A designed minibinder against arsenate reductase

The starting design is a 94-residue minibinder that lays its β-strands and connecting loops against arsenate reductase from Nitrosomonadales. All structures and outcomes here come from computational prediction, with no laboratory measurement behind them.

Target sequence: MTKRDISLLQVYGIKNCNTVKKSLDWLSDNNHAYEFFDVKKGVLDKALLREWIQGMSISYTWLNLVNKASSSWKQLSSESKAELVTSEDAINMIIKKPTIMKRPVITRQGKIIIIGFDQTLYKEQLK

Starting design: PFNLADFEKVREYYDPLDNATMLRYRNRRTGWTYVFHRKPNSPFRAVAFYGGDDDYYYYYDEYYGYYYGSDDPDYRRGREIARQLLEAVRRLYQ

Co-folded model of the target and the binder:
């Protein structure tokens, strides 16, 4: 029987983003195995994003996936920003422009465990 | 000082994909908006607050207290207001 590596993390982000670099460096420095997915290379689809939202822990909601503080969000027209009402709107907007998604998103076994980077949070959540 | 009469509920809806009730309250005096959600078998939690284009903050409560160190006074003020409003929201939805 082949054992799966249940500790393997999936990290979704953009490699040239400083926050993502800090996350990956921390994971390597603390001996966490991970696989990286560049969100600009078509790795996101609606089924994946729906699965993430349906499986989110109580600490998260679909709004946490949207980075309204980013320049990518701020560059959107007022009409486009107003379209963000529900989780399905967020999915559609992220697929259209992945750079509005908060990053990194770290998953384990298909479920989000952390969004973003904070050393203390990582130490607590990724023992 | 916090006064619940300064706030109005401007949106409430259930999101079936997230399985969550979403609330938005606005401070009538400042225009700042406060966002809460509730998943089943759980109290409401604060999610975010915002006032303008450059003033969008993700809320971090004691559960995620490790983000507590922001030096932005607007973040600190907004976080305290969000905490107090959240307690009022939880009583209203008991």
């Amino acid at each position: 029987m082949t054992k799966r590596d249940i500790s393997l993390l999936q990290v979704y982000g953009i490699k040239n983003c400083n926050t993502v670099k800090k996350s990956l460096d921390w994971l390597s420095d603390n001996n966490h195995a991970y696989e990286f997915f560049d969100v600009k290379k078509g790795v996101l689809d609606k089924a994946l994003l729906r699965e993430w939202i349906q499986g989110m822990s109580i600490s998260y909601t679909w709004l946490n996936l949207v980075n309204k503080a980013s320049s990518s969000w701020k560059q959107l027209s007022s009409e486009s920003k107003a379209e963000l009402v529900t989780s399905e709107d967020a999915i559609n907007m992220i697929i259209k422009k992945p750079t509005i998604m908060k990053r990194p998103v770290i998953t384990r076994q298909g479920k989000i465990i952390i969004i973003g980077f904070d050393q203390t949070l990582y130490k607590e959540q990724l023992k | 000082p916090f006064n619940l009469a300064d706030f109005e509920k401007v949106r409430e809806y259930y999101d079936p994909l997230d399985n969550a009730t979403m609330l938005r309250y606005r401070n009538r005096r400042t225009g700042w908006t406060y966002v809460f959600h509730r998943k089943p078998n759980s109290p409401f939690r604060a999610v975010a607050f915002y006032g303008g284009d450059d003033d969008y903050y993700y809320y971090y409560d004691e559960y995620y207290g490790y983000y507590y160190g922001s030096d932005d006074p607007d973040y600190r003020r907004g976080r305290e207001i969000a905490r107090q409003l959240l307690e009022a929201v939880r009583r209203l939805y008991q």

The binder sits mainly on the target's stretch from Met56 to Lys68, where binder His37, Lys39 and Tyr58 hydrogen-bond to the backbone. To one side, binder residues 13 to 18 meet target Ile53, Trp62 and Ser87; to the other, a tyrosine-rich binder loop reaches target Leu121. Each variant is made from, and compared with, the best design so far, called the incumbent. Substitutions always refer to the binder.

1. The first variant combines Arg11→His, Asp15→Asn and Tyr64→Arg. Arg11 grazes target Val85, Asp15 hydrogen-bonds to target Trp62 and Ser87, and Tyr64 rests on target Leu121. Predicted affinity falls sharply, and the starting design stays. No reliable binding mode emerges. Neutralizing Asp15 may weaken its hydrogen bonds, but the substitutions cannot be separated.

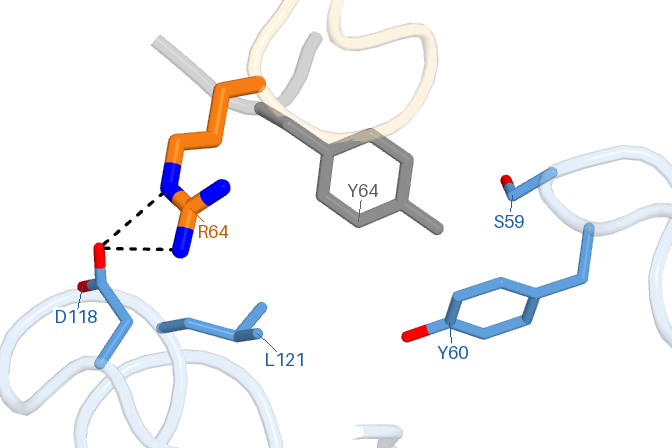
Tyr64→Arg near target Asp118 and Leu121, with the old side chain gray, the new one orange and target residues blue. The close-ups each come from a single predicted structure, whose polar contacts are dashed; the text follows the consensus of the predictions, so the two can differ.

2. Arg24→Glu, Pro43→Arg and Gly52→Pro alter a strand position and two loop positions, none in steady contact with the target. The variant ranks higher and becomes the incumbent. The new residues also stay clear of the target, so contacts do not explain the gain; an effect on the binder's own fold is possible.

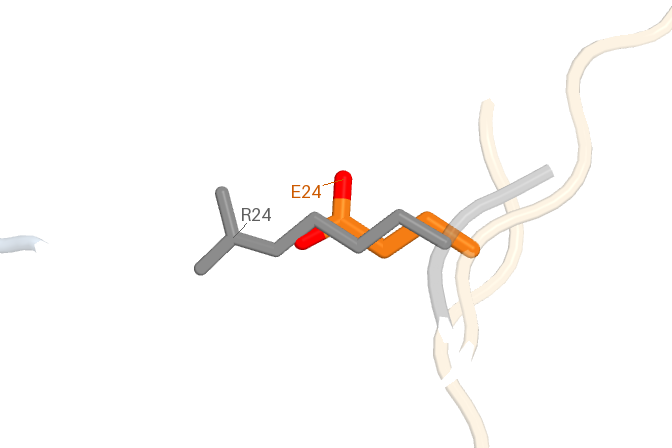
Arg24→Glu, with no target residue near enough to draw.

3. Arg11→Phe replaces a residue now hydrogen-bonded to the backbone of target Val85, and Leu17→Phe one nestled among target Arg50, Ile53, Gln54 and Ser87. The pair is computed to be strongly unfavorable and is dropped. The binder cannot be placed with confidence. Phenylalanine cannot supply arginine's hydrogen bond and may be too bulky at 17.

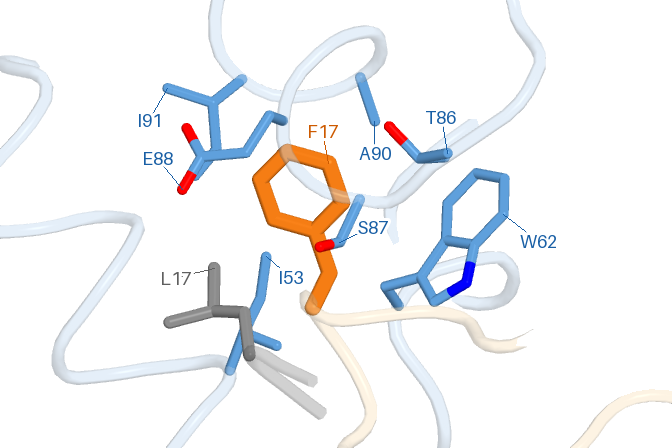
Leu17→Phe overlaid on the earlier pose, near target Ile53, Trp62 and Ser87.

4. Val35→Ile lengthens a strand residue that just reaches target Leu63, while Tyr64→Asn replaces a ring that by now has no lasting contact. This variant comes out ahead in the prediction, and both substitutions are kept. Ile35 packs against target Leu63, and Asn64 brushes target Ser59, Glu124 and Gln125. Better hydrophobic contact from the extra carbon is a plausible cause, though not an isolated one.

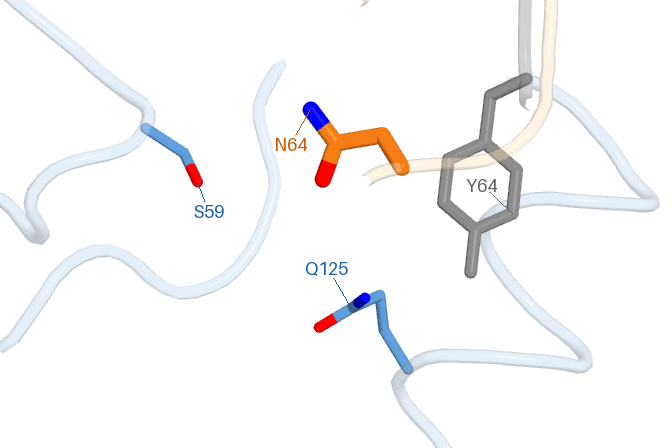
Tyr64→Asn near target Ser59 and Gln125, with the old binder overlaid on the new pose.

5. His37→Tyr changes a strand residue that lies against target Thr61. Predicted affinity rises, and the variant takes over as incumbent. Tyr37 packs on target Tyr60 and Thr61 and hydrogen-bonds to the backbone of target Ile58, Ser59 and Tyr60. As the only substitution, it earns the credit: the longer ring probably covers the loop while carrying a hydroxyl to its exposed backbone.

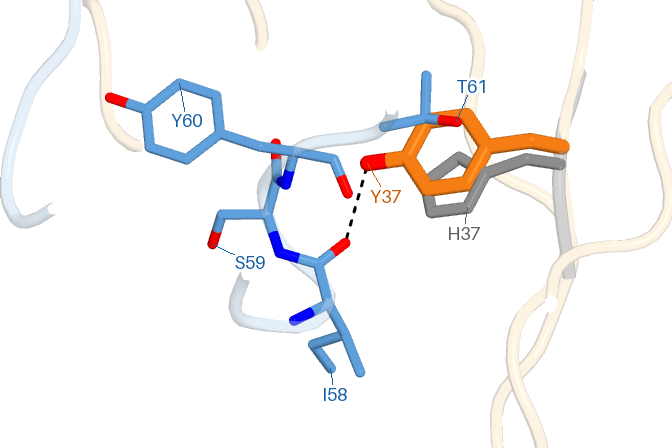
His37→Tyr beside target Ile58, Ser59, Tyr60 and Thr61.

6. Lys39→Tyr, Arg45→Phe and Tyr58→His each replace a hydrogen-bond partner of the target's backbone: Lys39 at target Ser57 and Tyr60, Arg45 at target Ile58, and Tyr58 at target Val66 and Lys68. The variant ranks far lower and is discarded. It yields no dependable pose, perhaps because rigid rings cannot reproduce the reach and bonding of lysine and arginine, and histidine is shorter than tyrosine.

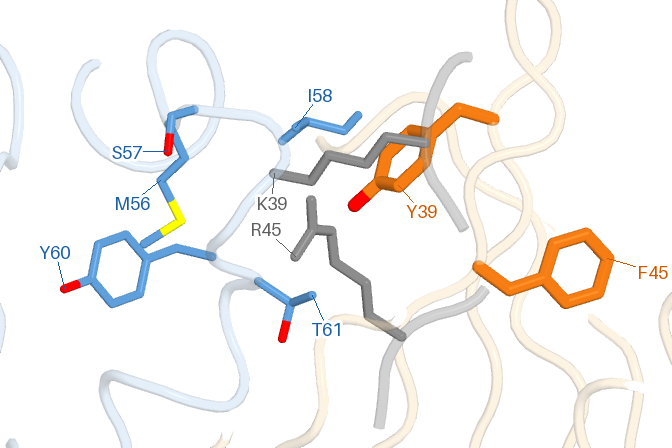
Lys39→Tyr and Arg45→Phe beside target Ser57, Ile58 and Tyr60.

7. Tyr37→Thr and Tyr58→Val shorten the tyrosines bonded to the target's backbone around Ser59 and Val66, respectively. The result comes out far behind in the prediction, leaving the incumbent in place. Thr37 only skims target Thr61, Val58 loses steady contact, and the binder shifts, breaking the bond from Arg45 to target Ile58. These small, branched side chains appear unable to span the gap.

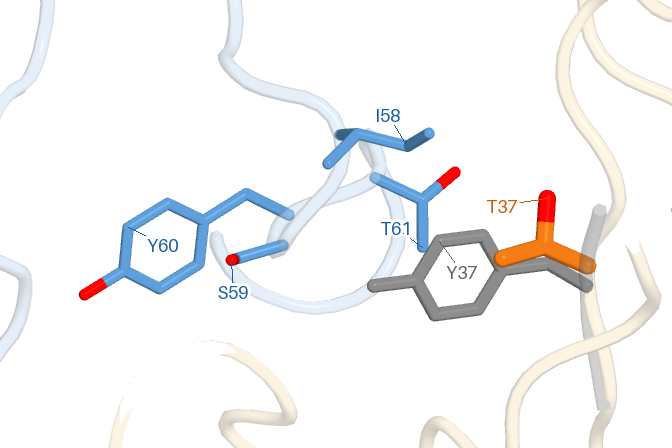
Tyr37→Thr beside target residues Ile58 to Thr61.

8. The next variant carries Asp18→Ala, Ile35→Tyr and Tyr37→Phe. Asp18 hydrogen-bonds to target Thr61 and the Trp62 backbone, Ile35 touches target Leu63, and Tyr37 bonds to the backbone of target residues 58 to 60. It ranks lower and is not retained. Tyr35 and Phe37 preserve the packing, but Phe37 makes no hydrogen bonds and Ala18 has only glancing contact. Binder Tyr58 also loses its backbone bonds, suggesting that packing alone does not replace the polar contacts.

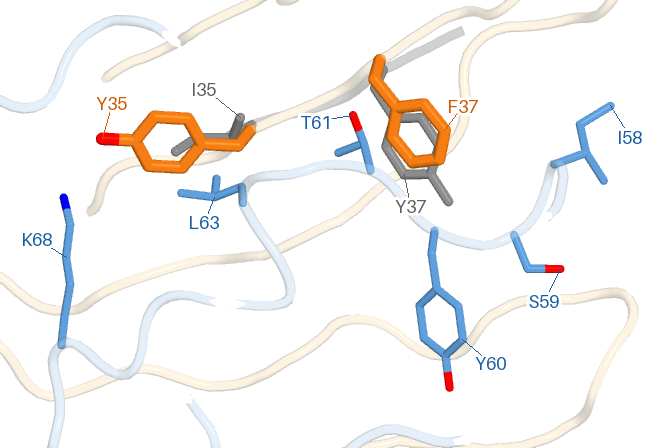
Tyr37→Phe and Ile35→Tyr near target Tyr60, Thr61 and Leu63.

9. Val47→Leu enlarges a strand residue seated on target Thr61 and Leu63. The substitution is computed to be unfavorable, so valine stays. Leucine touches the same residues, but hydrogen bonds from binder Tyr13 to target Val85 and from binder Asp15 to target Trp62 disappear. The longer side chain may nudge neighboring parts of the interface out of register.

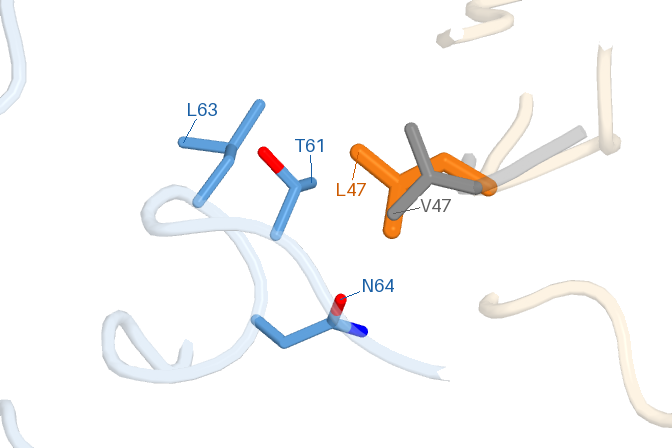
Val47→Leu beside target Thr61, Leu63 and Asn64.

10. Lys39→Arg is paired with Tyr60→Leu. Lys39 bonds to the backbone of target Ser57 and Tyr60, whereas the binder's own Tyr60 lightly touches target Lys102. Predicted affinity falls steeply, and neither is kept. Arg39 bonds instead to the backbone of target Ile53 and Met56, Leu60 has no steady partner, and the pose moves, separating binder Asp18 from target Thr61. Preserving the charge may not suffice when the bonding geometry changes.

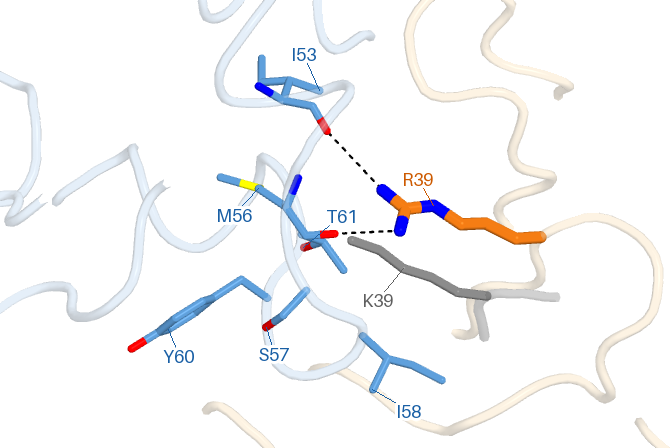
Lys39→Arg among target Ile53, Met56, Ser57 and Tyr60.

11. Tyr63→Lys and Tyr68→Phe alter the tyrosine-rich loop, where Tyr63 grazes target Ser59, Leu121 and Gln125, and Tyr68 leans on target Asp118. The variant ranks much lower and is set aside. Lys63 finds no stable contact, while Phe68 settles against target Tyr60, Ile115 and Leu121. The binder shifts and its Asp18 loses target Thr61, so the new hydrophobic contact may come at the expense of the original seating.

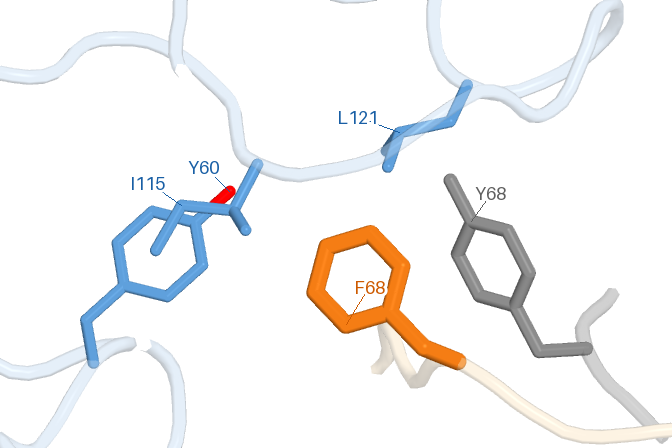
Tyr68→Phe near target Tyr60, Ile115 and Leu121, with the old binder overlaid on the new pose.

12. Met22→Phe, Val47→Pro and Asn64→Tyr come together. Met22 packs on target Leu63, Val47 on target Thr61 and Leu63, and Asn64 skims target Leu121. The combination comes out behind in the prediction and is dropped. Phe22 spreads across target Thr61, Trp62 and Leu63, but Pro47 loses Leu63, Tyr64 has no steady contact, and binder Tyr37 parts from target Tyr60. Proline, which lacks a backbone NH, may distort the strand.

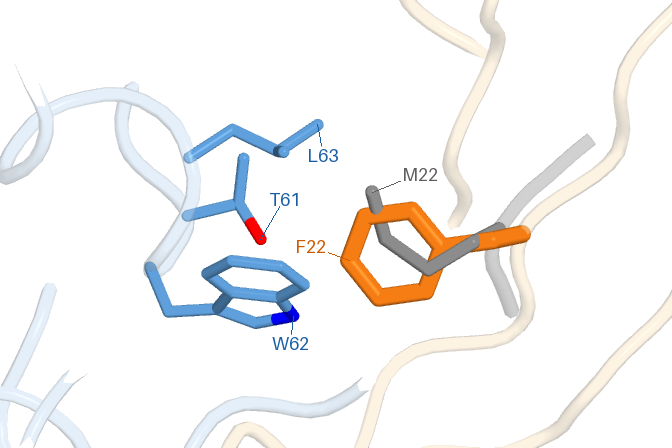
Met22→Phe beside target Thr61, Trp62 and Leu63.

13. Tyr13→Arg replaces a residue bonded to the backbone of target Val85, while Tyr67→Arg and Tyr68→Thr replace rings touching target Asp118, the former only lightly. The set is computed to be highly unfavorable, and the incumbent stands. Arg67 gains a salt bridge to target Glu124, but Arg13 merely packs on Val85, Thr68 loses contact, and binder Asp15 and Asp18 loosen around target Trp62. The peripheral ion pair apparently cannot offset these losses.

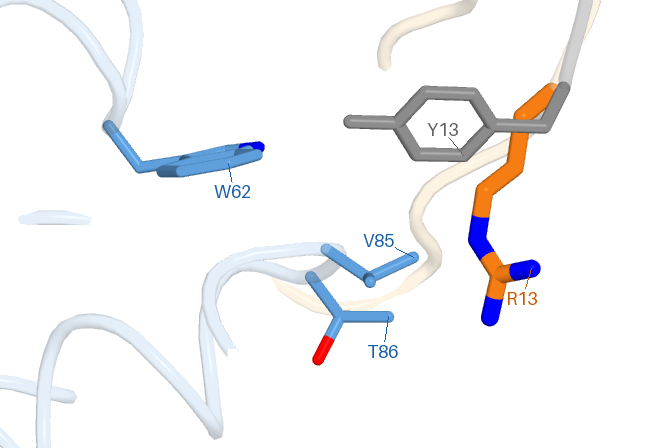
Tyr13→Arg near target Trp62, Val85 and Thr86.

14. Asp18→Leu, Tyr37→Val and Tyr58→Phe remove polar groups bonded, respectively, to target Thr61 and Trp62, residues 58 to 60, and Val66 and Lys68. Predicted affinity falls a long way, and the variant is discarded. In a displaced pose, Leu18 packs on target Ile53 and Thr61, Val37 scarcely reaches Thr61, and Phe58 lies on target Leu63 and Asn64. The lost hydrogen bonds probably helped fix the binder's orientation.

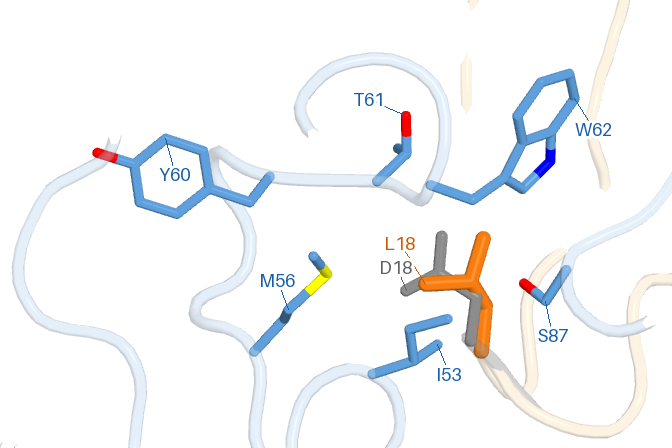
Asp18→Leu near target Ile53, Thr61 and Trp62.

15. Met22→Phe, at the strand position touching target Leu63, now appears alone. It ranks about level with the incumbent, which is retained. The ring adds contact with target Thr61 and Trp62, while binder Tyr13 loses its bond to target Val85, possibly an even trade. The decline in variant 12 therefore more likely involves Pro47 or Tyr64.

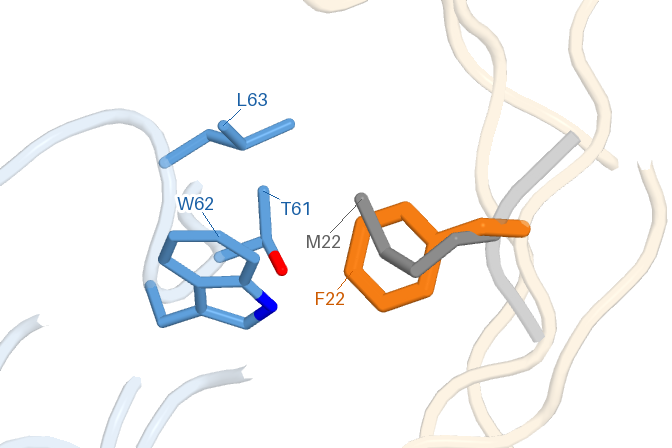
Met22→Phe next to target Thr61, Trp62 and Leu63.

16. Tyr67→Lys changes a loop residue in marginal contact with target Asp118. Predicted affinity is essentially unchanged, and the substitution is not adopted. Lysine forms no lasting contact, suggesting that this ring contributes little to the incumbent's interface.

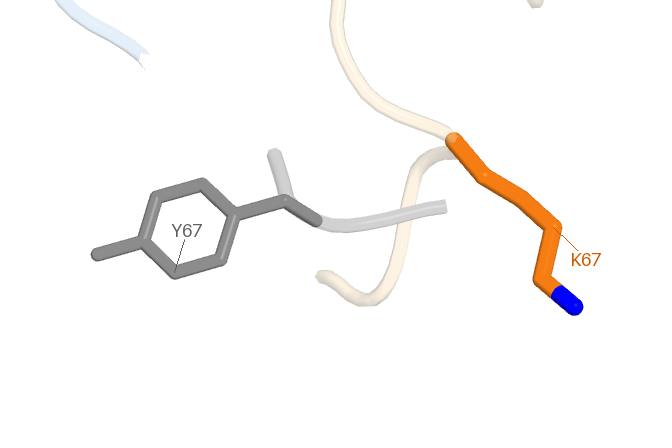
Tyr67→Lys, with the old binder overlaid on the new pose and no target residue near enough to draw.

17. Asp15→Glu extends the acid that packs on and hydrogen-bonds to target Trp62 and Ser87. The prediction is roughly a tie, so aspartate stays. Glutamate keeps the packing and the Ser87 bonds but not the Trp62 bond, and the binder's Tyr13 bond to target Val85 and Asp18 packing on target Thr61 also lapse. The retained carboxylate may explain the tolerance.

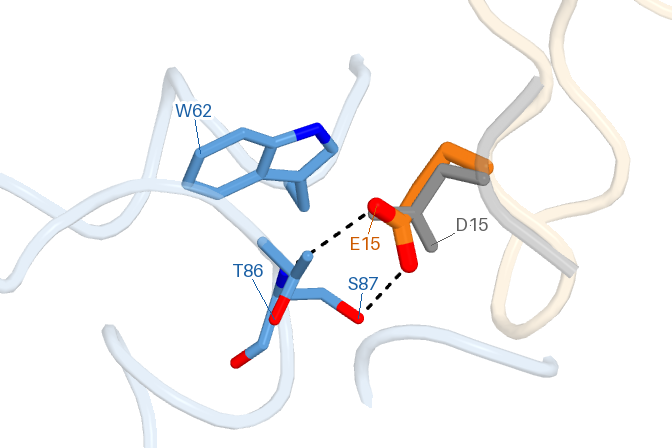
Asp15→Glu beside target Trp62, Thr86 and Ser87.

The best design overall is variant 5, carrying Arg24→Glu, Val35→Ile, His37→Tyr, Pro43→Arg, Gly52→Pro and Tyr64→Asn. It ranks far higher than the starting design, and its interface is predicted with confidence.

Final design: PFNLADFEKVREYYDPLDNATMLEYRNRRTGWTYIFYRKPNSRFRAVAFYGPDDDYYYYYDEYNGYYYGSDDPDYRRGREIARQLLEAVRRLYQ

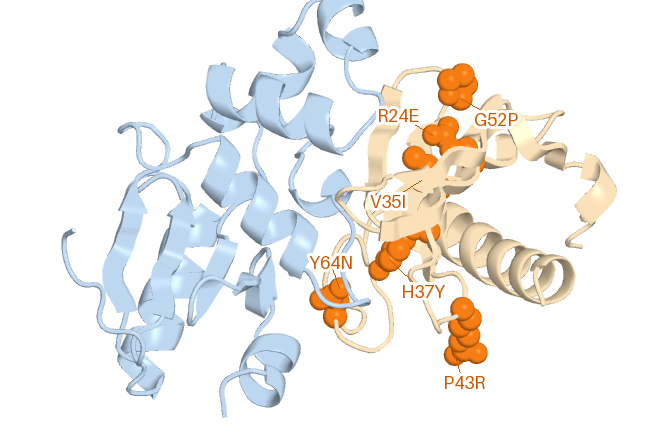
The final complex, with the target pale blue, the binder pale orange and side chains that differ from the start as orange spheres.

Against this target, the predictions favor long polar side chains that reach the exposed backbone between Ser57 and Lys68. Tyrosine at binder position 37 has the most direct support; Lys39, Arg45 and Tyr58 appear important too, although they were changed only in combinations. Near target Trp62 and Ser87, the predictions favor an acid at binder 15, with Asp or Glu about equal, alongside Asp18 and Leu17, while binder Arg11 and Tyr13 bond to the backbone of target Val85. Target Leu63 suits hydrophobic partners: Ile35, Met or Phe at 22, and a compact valine at 47.

The predictions argue against leucine or proline at binder 47, against trading hydrogen-bonding groups for purely nonpolar ones, and against new peripheral contacts that loosen the hold on target Thr61 and Trp62.